# A nanobody against a KfrA N-terminal DNA-binding domain-containing protein

Our target is a KfrA N-terminal DNA-binding domain-containing protein from Noviherbaspirillum pedocola, and the sequence here may be just one domain of it. The site is mostly helical, with charged side chains lying beside hydrophobic ones.

The target sequence: MDAATRAKRANIKKPTSMEDALMNRRRLQDMMEGAVLSDVQAACLLMEESGRPCGVRTLQHWLKGDASKVSNRCPDWAVLALEQGLKKRLPS

The starting nanobody: QVQLVESGGGLVQPGGRLRLSCAASGFSFSNYRMQWYRQSPGTERELVAAISSSGGSTDYGDSVKGRFTISRDNAKTTVYLEMNSLKPEDTATYYCSALFGITEYWGRGTQVTVSS

Computed backbone of the complex, before any changes:
Amino acid sequence: MDAATRAKRANIKKPTSMEDALMNRRRLQDMMEGAVLSDVQAACLLMEESGRPCGVRTLQHWLKGDASKVSNRCPDWAVLALEQGLKKRLPS
Amino acid sequence: QVQLVESGGGLVQPGGRLRLSCAASGFSFSNYRMQWYRQSPGTERELVAAISSSGGSTDYGDSVKGRFTISRDNAKTTVYLEMNSLKPEDTATYYCSALFGITEYWGRGTQVTVSS
């Protein structure tokens, strides 16, 4: 319900909680499934859209790693960037 | 514009069945995770069932497992909820929801009432 607002605020203010990271993991997985993206393709698209480095191993940790470890938590910016990149490429 | 239109709700006796439909338009349906939520007055909205964009993965609320089945037809841009062995506790407004990243769309809901 408040997903869009929470994403904007989380990107600005604080590290992703474990709960939010698991939700973000599902969001990435769903988008990648729907667009038939490999891990490499998703990492490349994330880097293109955000201007931030995003290696395939980093993405894989976000998708499958132990989310109790902060470095494995998928940040809100990654969800937003993948969504924006895909919307530019998908038919409306 | 984006529309999600639920149908198939109604009054049914305990033990009965209903099939809900949610017709979608105005967005790239096949890329979206589709969900059914329900809400009774005085309670929080709860997830009933969800289905991945491809239809390959589903998830169910504990109280409906084994009784409800979610499915989708991407060619018809429609998601379904088959509801069997209905109980009075299933009485609620059922909402269709579509999710892509942080983008979330909701329908207006359809009423399901299970009563003698």

Nothing here is measured in a lab: the structures are predictions, and every outcome is judged from them. Numbering runs sequentially along each chain, without an antibody scheme.

At the start, the binder's CDR1 forms a salt bridge from Arg33 to target Asp30, while the serines of CDR2 hydrogen-bond to target Glu33 and Gly34. In CDR3, Phe100 rests against target Met31, Glu83, Leu86, Lys87 and Leu90. A script picks the changes, always made on the binder, and we compare each variant with the best so far, the working design.

## CDR1 and CDR2 at target Glu33 and Gly34

We begin with Ser28Leu in CDR1 and Ser54Arg in CDR2, and computed binding stays about level. Leu28 leans on target Leu90, where serine only grazed Pro91. Arg54 trades serine's side-chain hydrogen bond to target Glu33 for bonds to the backbone of Glu33 and Gly34. Meanwhile binder Asn31 loses its hold on Gly34 and Leu90, so gains and losses may cancel. We keep the starting design.

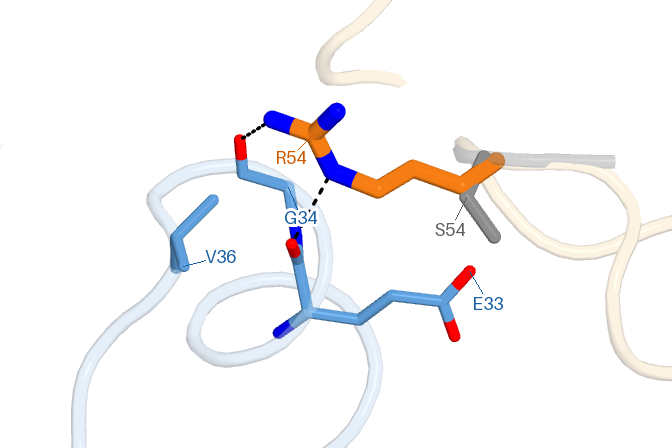
Ser54Arg beside target Glu33, Gly34 and Val36, with the old side chain gray, the new one orange and target residues blue. Only one of the repeated predictions is pictured each time, with dashes for its possible hydrogen bonds; only those that persist from model to model count as bonds in the text.

With Ser52Ala in CDR2 and Glu104Asn in CDR3, computed binding goes down sharply, and the model cannot place the nanobody reliably. Alanine lacks the hydroxyl that Ser52 offers to target Glu33, whereas Glu104 has no stable contact to lose. The hydroxyl is the more visible suspect, but either change could be responsible.

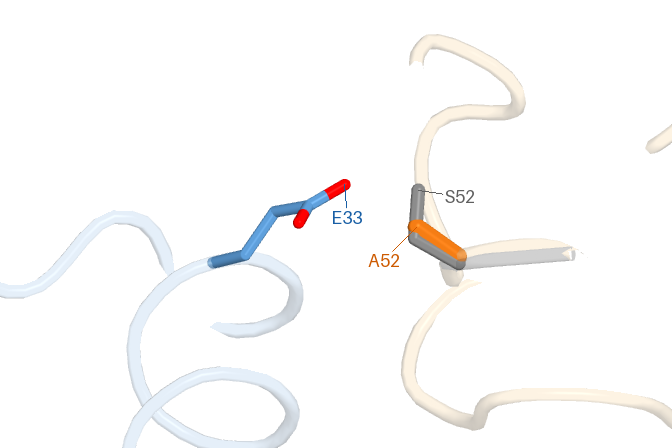
Ser52Ala near target Glu33, with the variant overlaid on the earlier design's pose.

## CDR3 against the helices

Next come Gly101Tyr and Thr103Tyr, both in CDR3. Computed binding goes far down, leaving no dependable pose. In the working design, the Gly101 backbone hydrogen-bonds to target Arg27, and Thr103 to Glu83 and Lys87. Large rings probably crowd a loop that lies this close to the target.

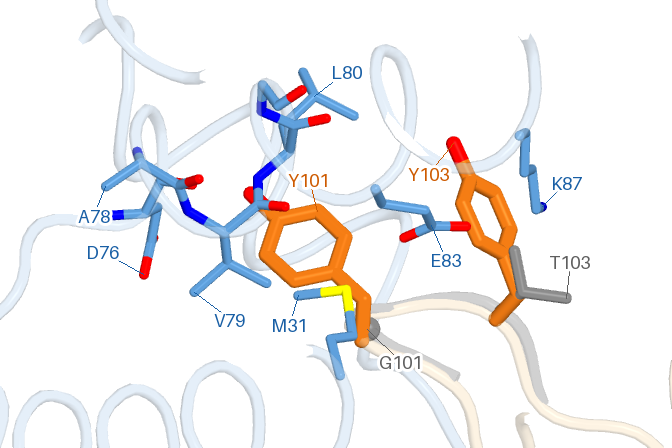
Gly101Tyr and Thr103Tyr overlaid on the earlier pose, among target residues including Met31, Val79, Glu83 and Lys87.

Now take Ser28Val in CDR1 with Ile102Phe in CDR3: computed binding goes up. Ile102 rested on target Leu80, but the phenylalanine ring also reaches Arg6, Arg27, Asp76 and Val79, keeping the backbone hydrogen bond to Glu83. A flat ring suits both hydrophobic side chains and the faces of arginines. Val28 merely brushes target Pro91, as serine did, so Phe102 is the likelier cause, though it is not tested alone. Some contacts elsewhere lapse, including binder Asn31's bond to Gly34. This becomes the working design.

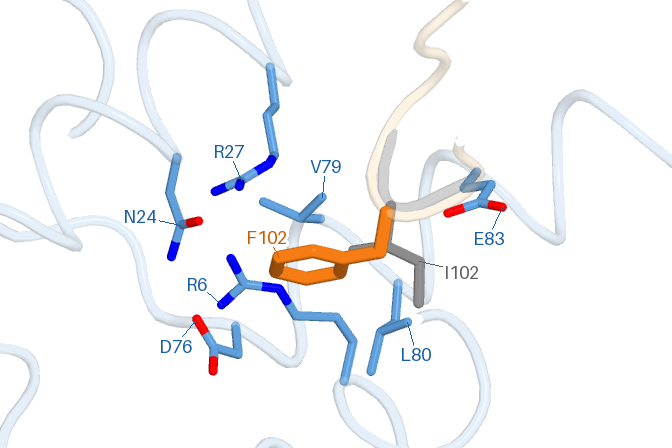
Ile102Phe among target Arg6, Asn24, Arg27, Asp76, Val79, Leu80 and Glu83.

When CDR3 takes Phe100Met and Gly101Pro, computed binding goes down steeply, and the pose becomes uncertain. Methionine replaces the rigid ring lying against target Met31 and Leu86 with a flexible chain. Proline restricts the backbone and has no amide hydrogen, which could disturb the stretch that bonds to target Arg27. We cannot separate the two effects.

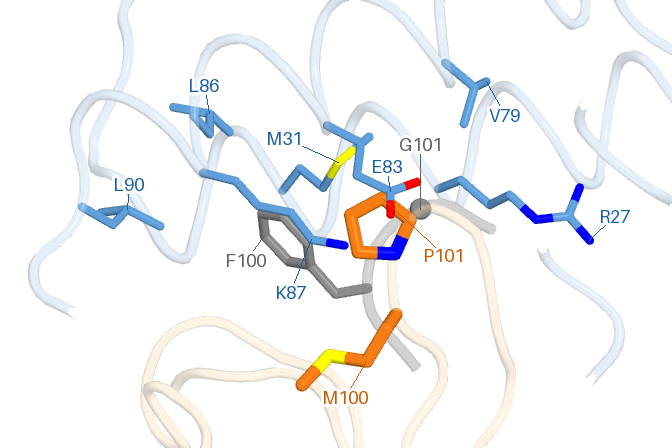
Phe100Met and Gly101Pro overlaid on the earlier pose, near target Arg27, Met31, Glu83, Leu86 and Lys87.

For Ser54Gly in CDR2 with Phe100Trp in CDR3, computed binding goes down. Tryptophan meets the same target residues as phenylalanine, Met31, Glu83, Leu86 and Lys87, so its bulk finds no new partner, and binder Thr103 loses its bond to Lys87. Gly54 makes a backbone hydrogen bond to target Glu33 but gives up serine's side-chain contacts. Either loss could matter.

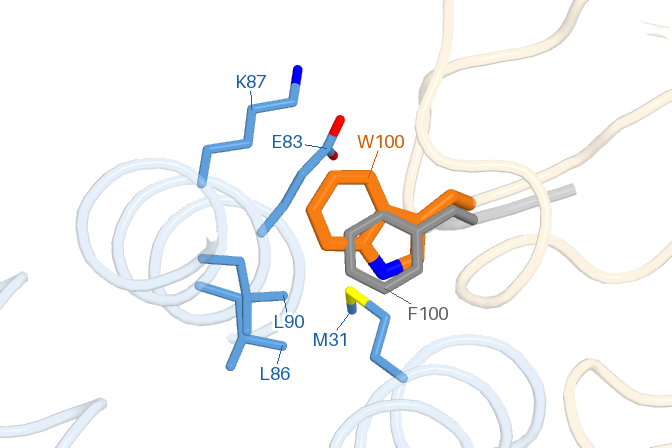
Phe100Trp beside target Met31, Glu83, Leu86, Lys87 and Leu90.

## The stretch from target Asp30 to Gly34

Ser53Tyr and Ser54Asn alter neighbors in CDR2, and computed binding goes down. Ser53 hydrogen-bonded to the backbone of target Gly34; tyrosine bonds to the Glu33 backbone instead and lies across both residues. Asn54 keeps no lasting contact. The whole pose moves, and the salt bridge from binder Arg33 to target Asp30 breaks, suggesting that the new loop fits only at a cost elsewhere.

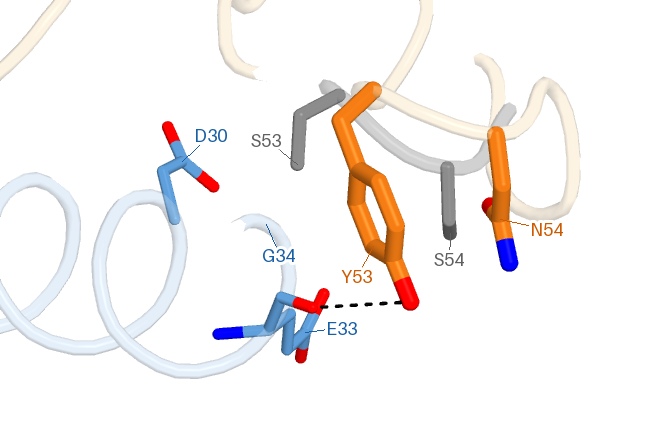
Ser53Tyr and Ser54Asn beside target Asp30, Glu33 and Gly34.

Pair the same Ser53Tyr with Arg33Trp in CDR1, and computed binding goes a long way down, with no trustworthy placement. Binder Arg33 sits close to the like charge of target Arg26, but it also pairs with Asp30. Tryptophan removes the attraction along with the repulsion, and the bulk of Tyr53 may compound the problem.

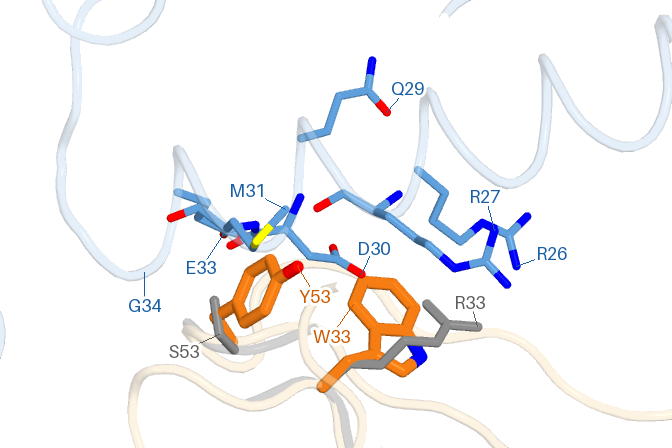
Arg33Trp and Ser53Tyr overlaid on the earlier pose, near target Arg26, Asp30, Glu33 and Gly34.

## The loops around target Glu83, Lys87 and Leu90

The next variant carries Gly56Tyr in CDR2 and Thr103Asp in CDR3. Computed binding goes down heavily, and the model settles on no convincing pose. Threonine's neutral hydroxyl can donate a hydrogen bond to target Glu83 and accept one from Lys87; aspartate might suit the lysine but repel the glutamate. Gly56 only skims target Glu33, and a ring there may not fit either.

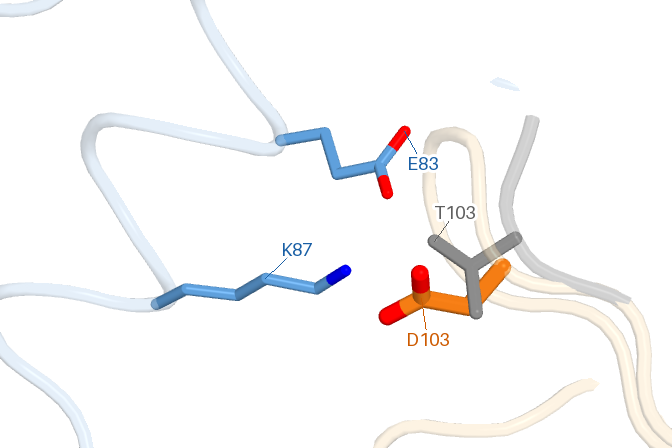
Thr103Asp overlaid on the earlier pose, beside target Glu83 and Lys87.

With Tyr32Asn in CDR1 and Gly101Asp in CDR3, computed binding again goes far down, without a reliable pose. Tyr32 has only a glancing contact with target Lys87, though it could support the binder's own loops. Aspartate at 101 might seem a partner for target Arg27. Yet tyrosine, proline and aspartate there all accompany large drops, suggesting a need for glycine's size or flexibility, although each comes with a second change.

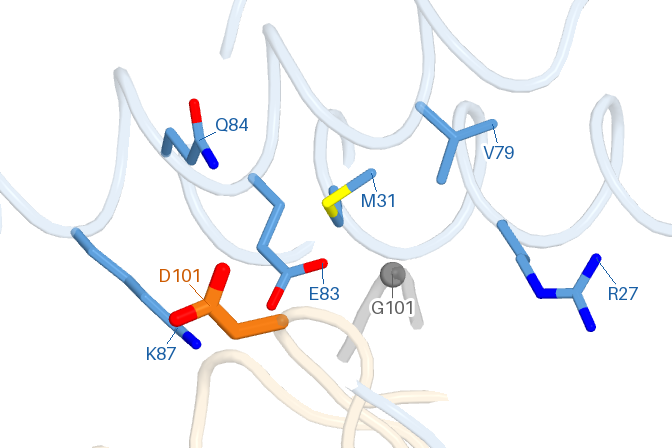
Gly101Asp overlaid on the earlier pose, near target Arg27, Met31, Val79, Glu83, Gln84 and Lys87.

In CDR1, Ser30Arg and Asn31Leu together send computed binding up. Asn31 had only light contact with target Gly34, Ala35 and Leu90; leucine settles against them, a sensible match for a nonpolar patch. Arg30 just grazes Gly34, where serine had no steady partner. Binder Arg33 also regains contact with target Arg26, and Ser54 its backbone bond to Glu33. The contacts point toward Leu31 without proving it, and both changes enter the working design.

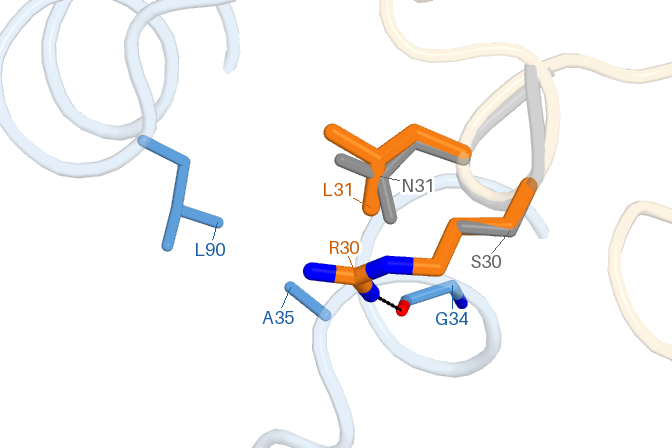
Asn31Leu and Ser30Arg beside target Gly34, Ala35 and Leu90.

Then we have Phe100Ser and Phe102Arg in CDR3, where computed binding goes down by a wide margin. Ser100 abandons the target surface around Met31 and Leu86. Arg102 forms a salt bridge with target Asp76 but loses the ring's broad contact and the backbone bond to Glu83. Binder Arg33 also lets go of Asp30, and Thr103 of Lys87. Although binder Val28 and Leu31 gain hydrophobic contacts, these and the new charge pair apparently cannot replace what is lost.

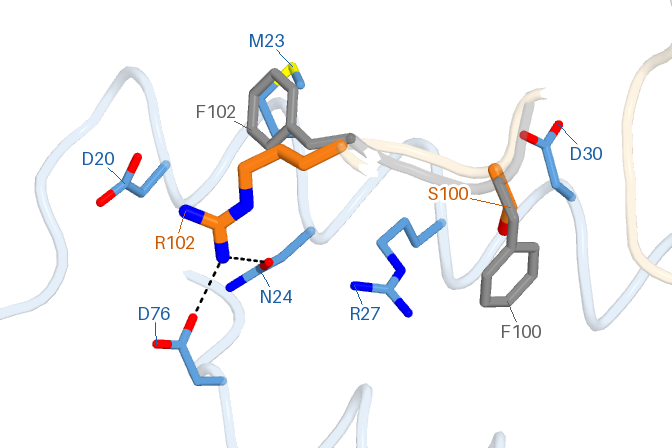
Phe102Arg and Phe100Ser, with the old binder overlaid on the new pose, near target Asn24, Arg27, Asp30 and Asp76.

## The polar contacts of the CDRs

Ser54Arg returns in CDR2, now with Gly56Ser, and computed binding goes up. Arginine keeps the backbone bond that Ser54 made to target Glu33, bonds to the backbone of Glu33 and Gly34, and stretches along to Val36. Ser56 adds a hydrogen bond to Glu33, which glycine hardly reached, perhaps replacing the one from Ser54's hydroxyl. Ser54Arg brought no net gain with Ser28Leu, so its value may depend on its company. We carry both changes forward.

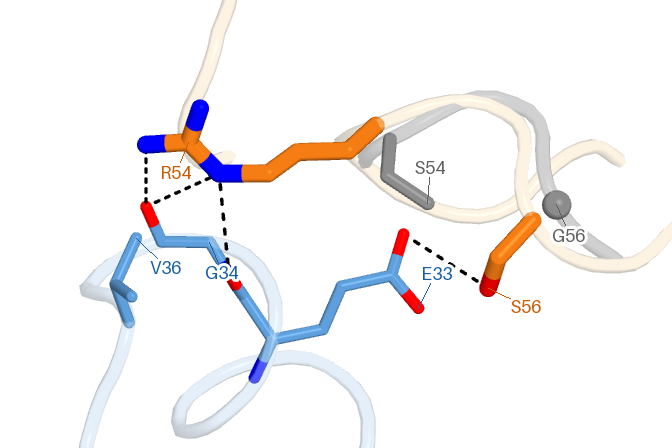
Ser54Arg and Gly56Ser beside target Glu33, Gly34 and Val36.

Computed binding goes down with Leu31Ser and Arg33Gln in CDR1. Serine retains only faint contact with the target patch that leucine covered. Glutamine escapes the like charge of target Arg26 but loses the salt bridge to Asp30, and scarcely reaches either. Both losses are plausible contributors.

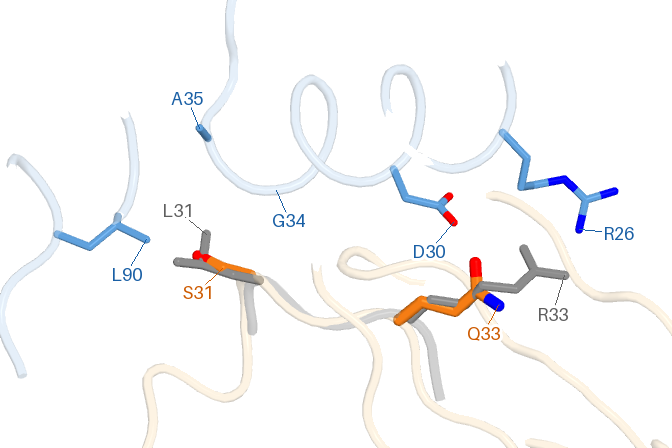
Leu31Ser and Arg33Gln near target Arg26, Asp30, Gly34, Ala35 and Leu90.

For Asp59Leu in CDR2 and Thr103Arg in CDR3, computed binding goes down sharply. In the working design, Asp59 forms a salt bridge with target Arg26; leucine finds no stable partner. Arg103 pairs with target Glu83 but brings a positive charge near Lys87, and binder Phe100 loses contact with that lysine. Binder contacts from Arg33 and Arg54 also thin out. Tyrosine, aspartate and arginine at 103 all fit the idea that a small, neutral hydroxyl serves best, though none is tested alone.

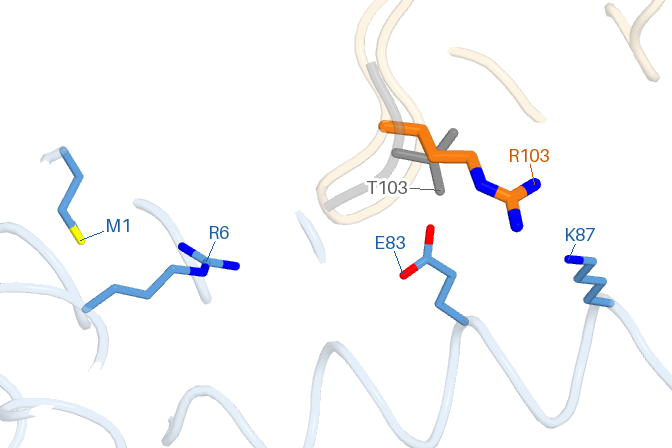
Thr103Arg among target Met1, Arg6, Glu83 and Lys87.

With Ser53Ala in CDR2 and Phe102Tyr in CDR3, computed binding goes down. Tyrosine adds hydrogen bonds to target Asn24 and Asp76 but no longer rests against Met1 and Arg9 as phenylalanine does. Alanine forfeits Ser53's bonds to the backbone of target Asp30 and Gly34. The added bonds do not appear to cover the losses, but we cannot say which change costs more.

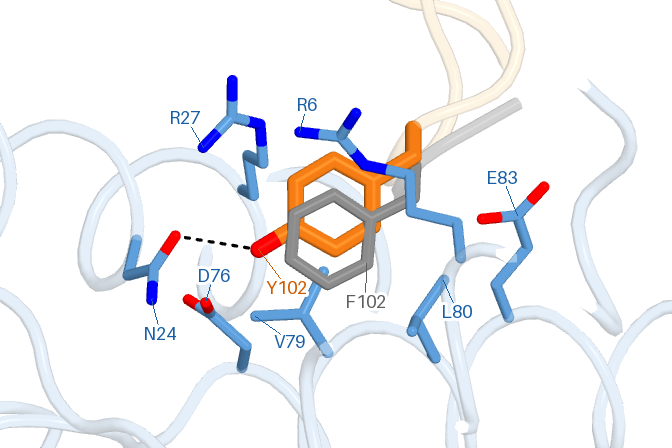
Phe102Tyr among target Arg6, Asn24, Arg27, Asp76, Val79, Leu80 and Glu83.

## The interface as a whole

The best design carries Ser28Val, Ser30Arg, Asn31Leu, Ser54Arg, Gly56Ser and Ile102Phe. Its computed binding is far above the start's, and its interface is predicted with confidence.

The final sequence: QVQLVESGGGLVQPGGRLRLSCAASGFVFRLYRMQWYRQSPGTERELVAAISSRGSSTDYGDSVKGRFTISRDNAKTTVYLEMNSLKPEDTATYYCSALFGFTEYWGRGTQVTVSS

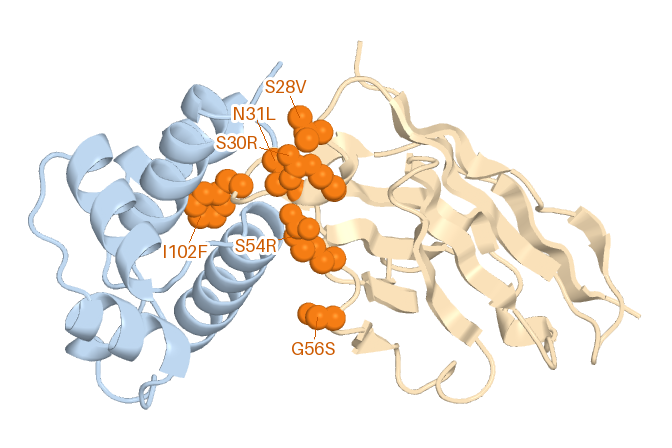
The whole final complex, with the target pale blue, the binder pale orange and side chains that differ from the start as orange spheres.

So what does this target want? Remembering that the changes come in pairs, the predictions favor phenylalanine at binder position 100, against target Met31 and Leu86, and at 102, across Arg27, Val79 and Leu80. Between them they favor glycine at 101, followed by threonine at 103 to bridge target Glu83 and Lys87. Leucine at binder position 31 suits the patch of target Gly34, Ala35 and Leu90.

On the polar side, they favor serine hydroxyls at binder positions 52, 53 and 56, with the long arginine at 54, around target Glu33 and the neighboring backbone. They also favor keeping binder Arg33 opposite target Asp30, and binder Asp59 opposite target Arg26.

The predictions argue against bulk at binder positions 53, 101 and 103, a charge of either sign at 103, stripping the CDR2 hydroxyls, and trading the CDR3 rings for polar side chains.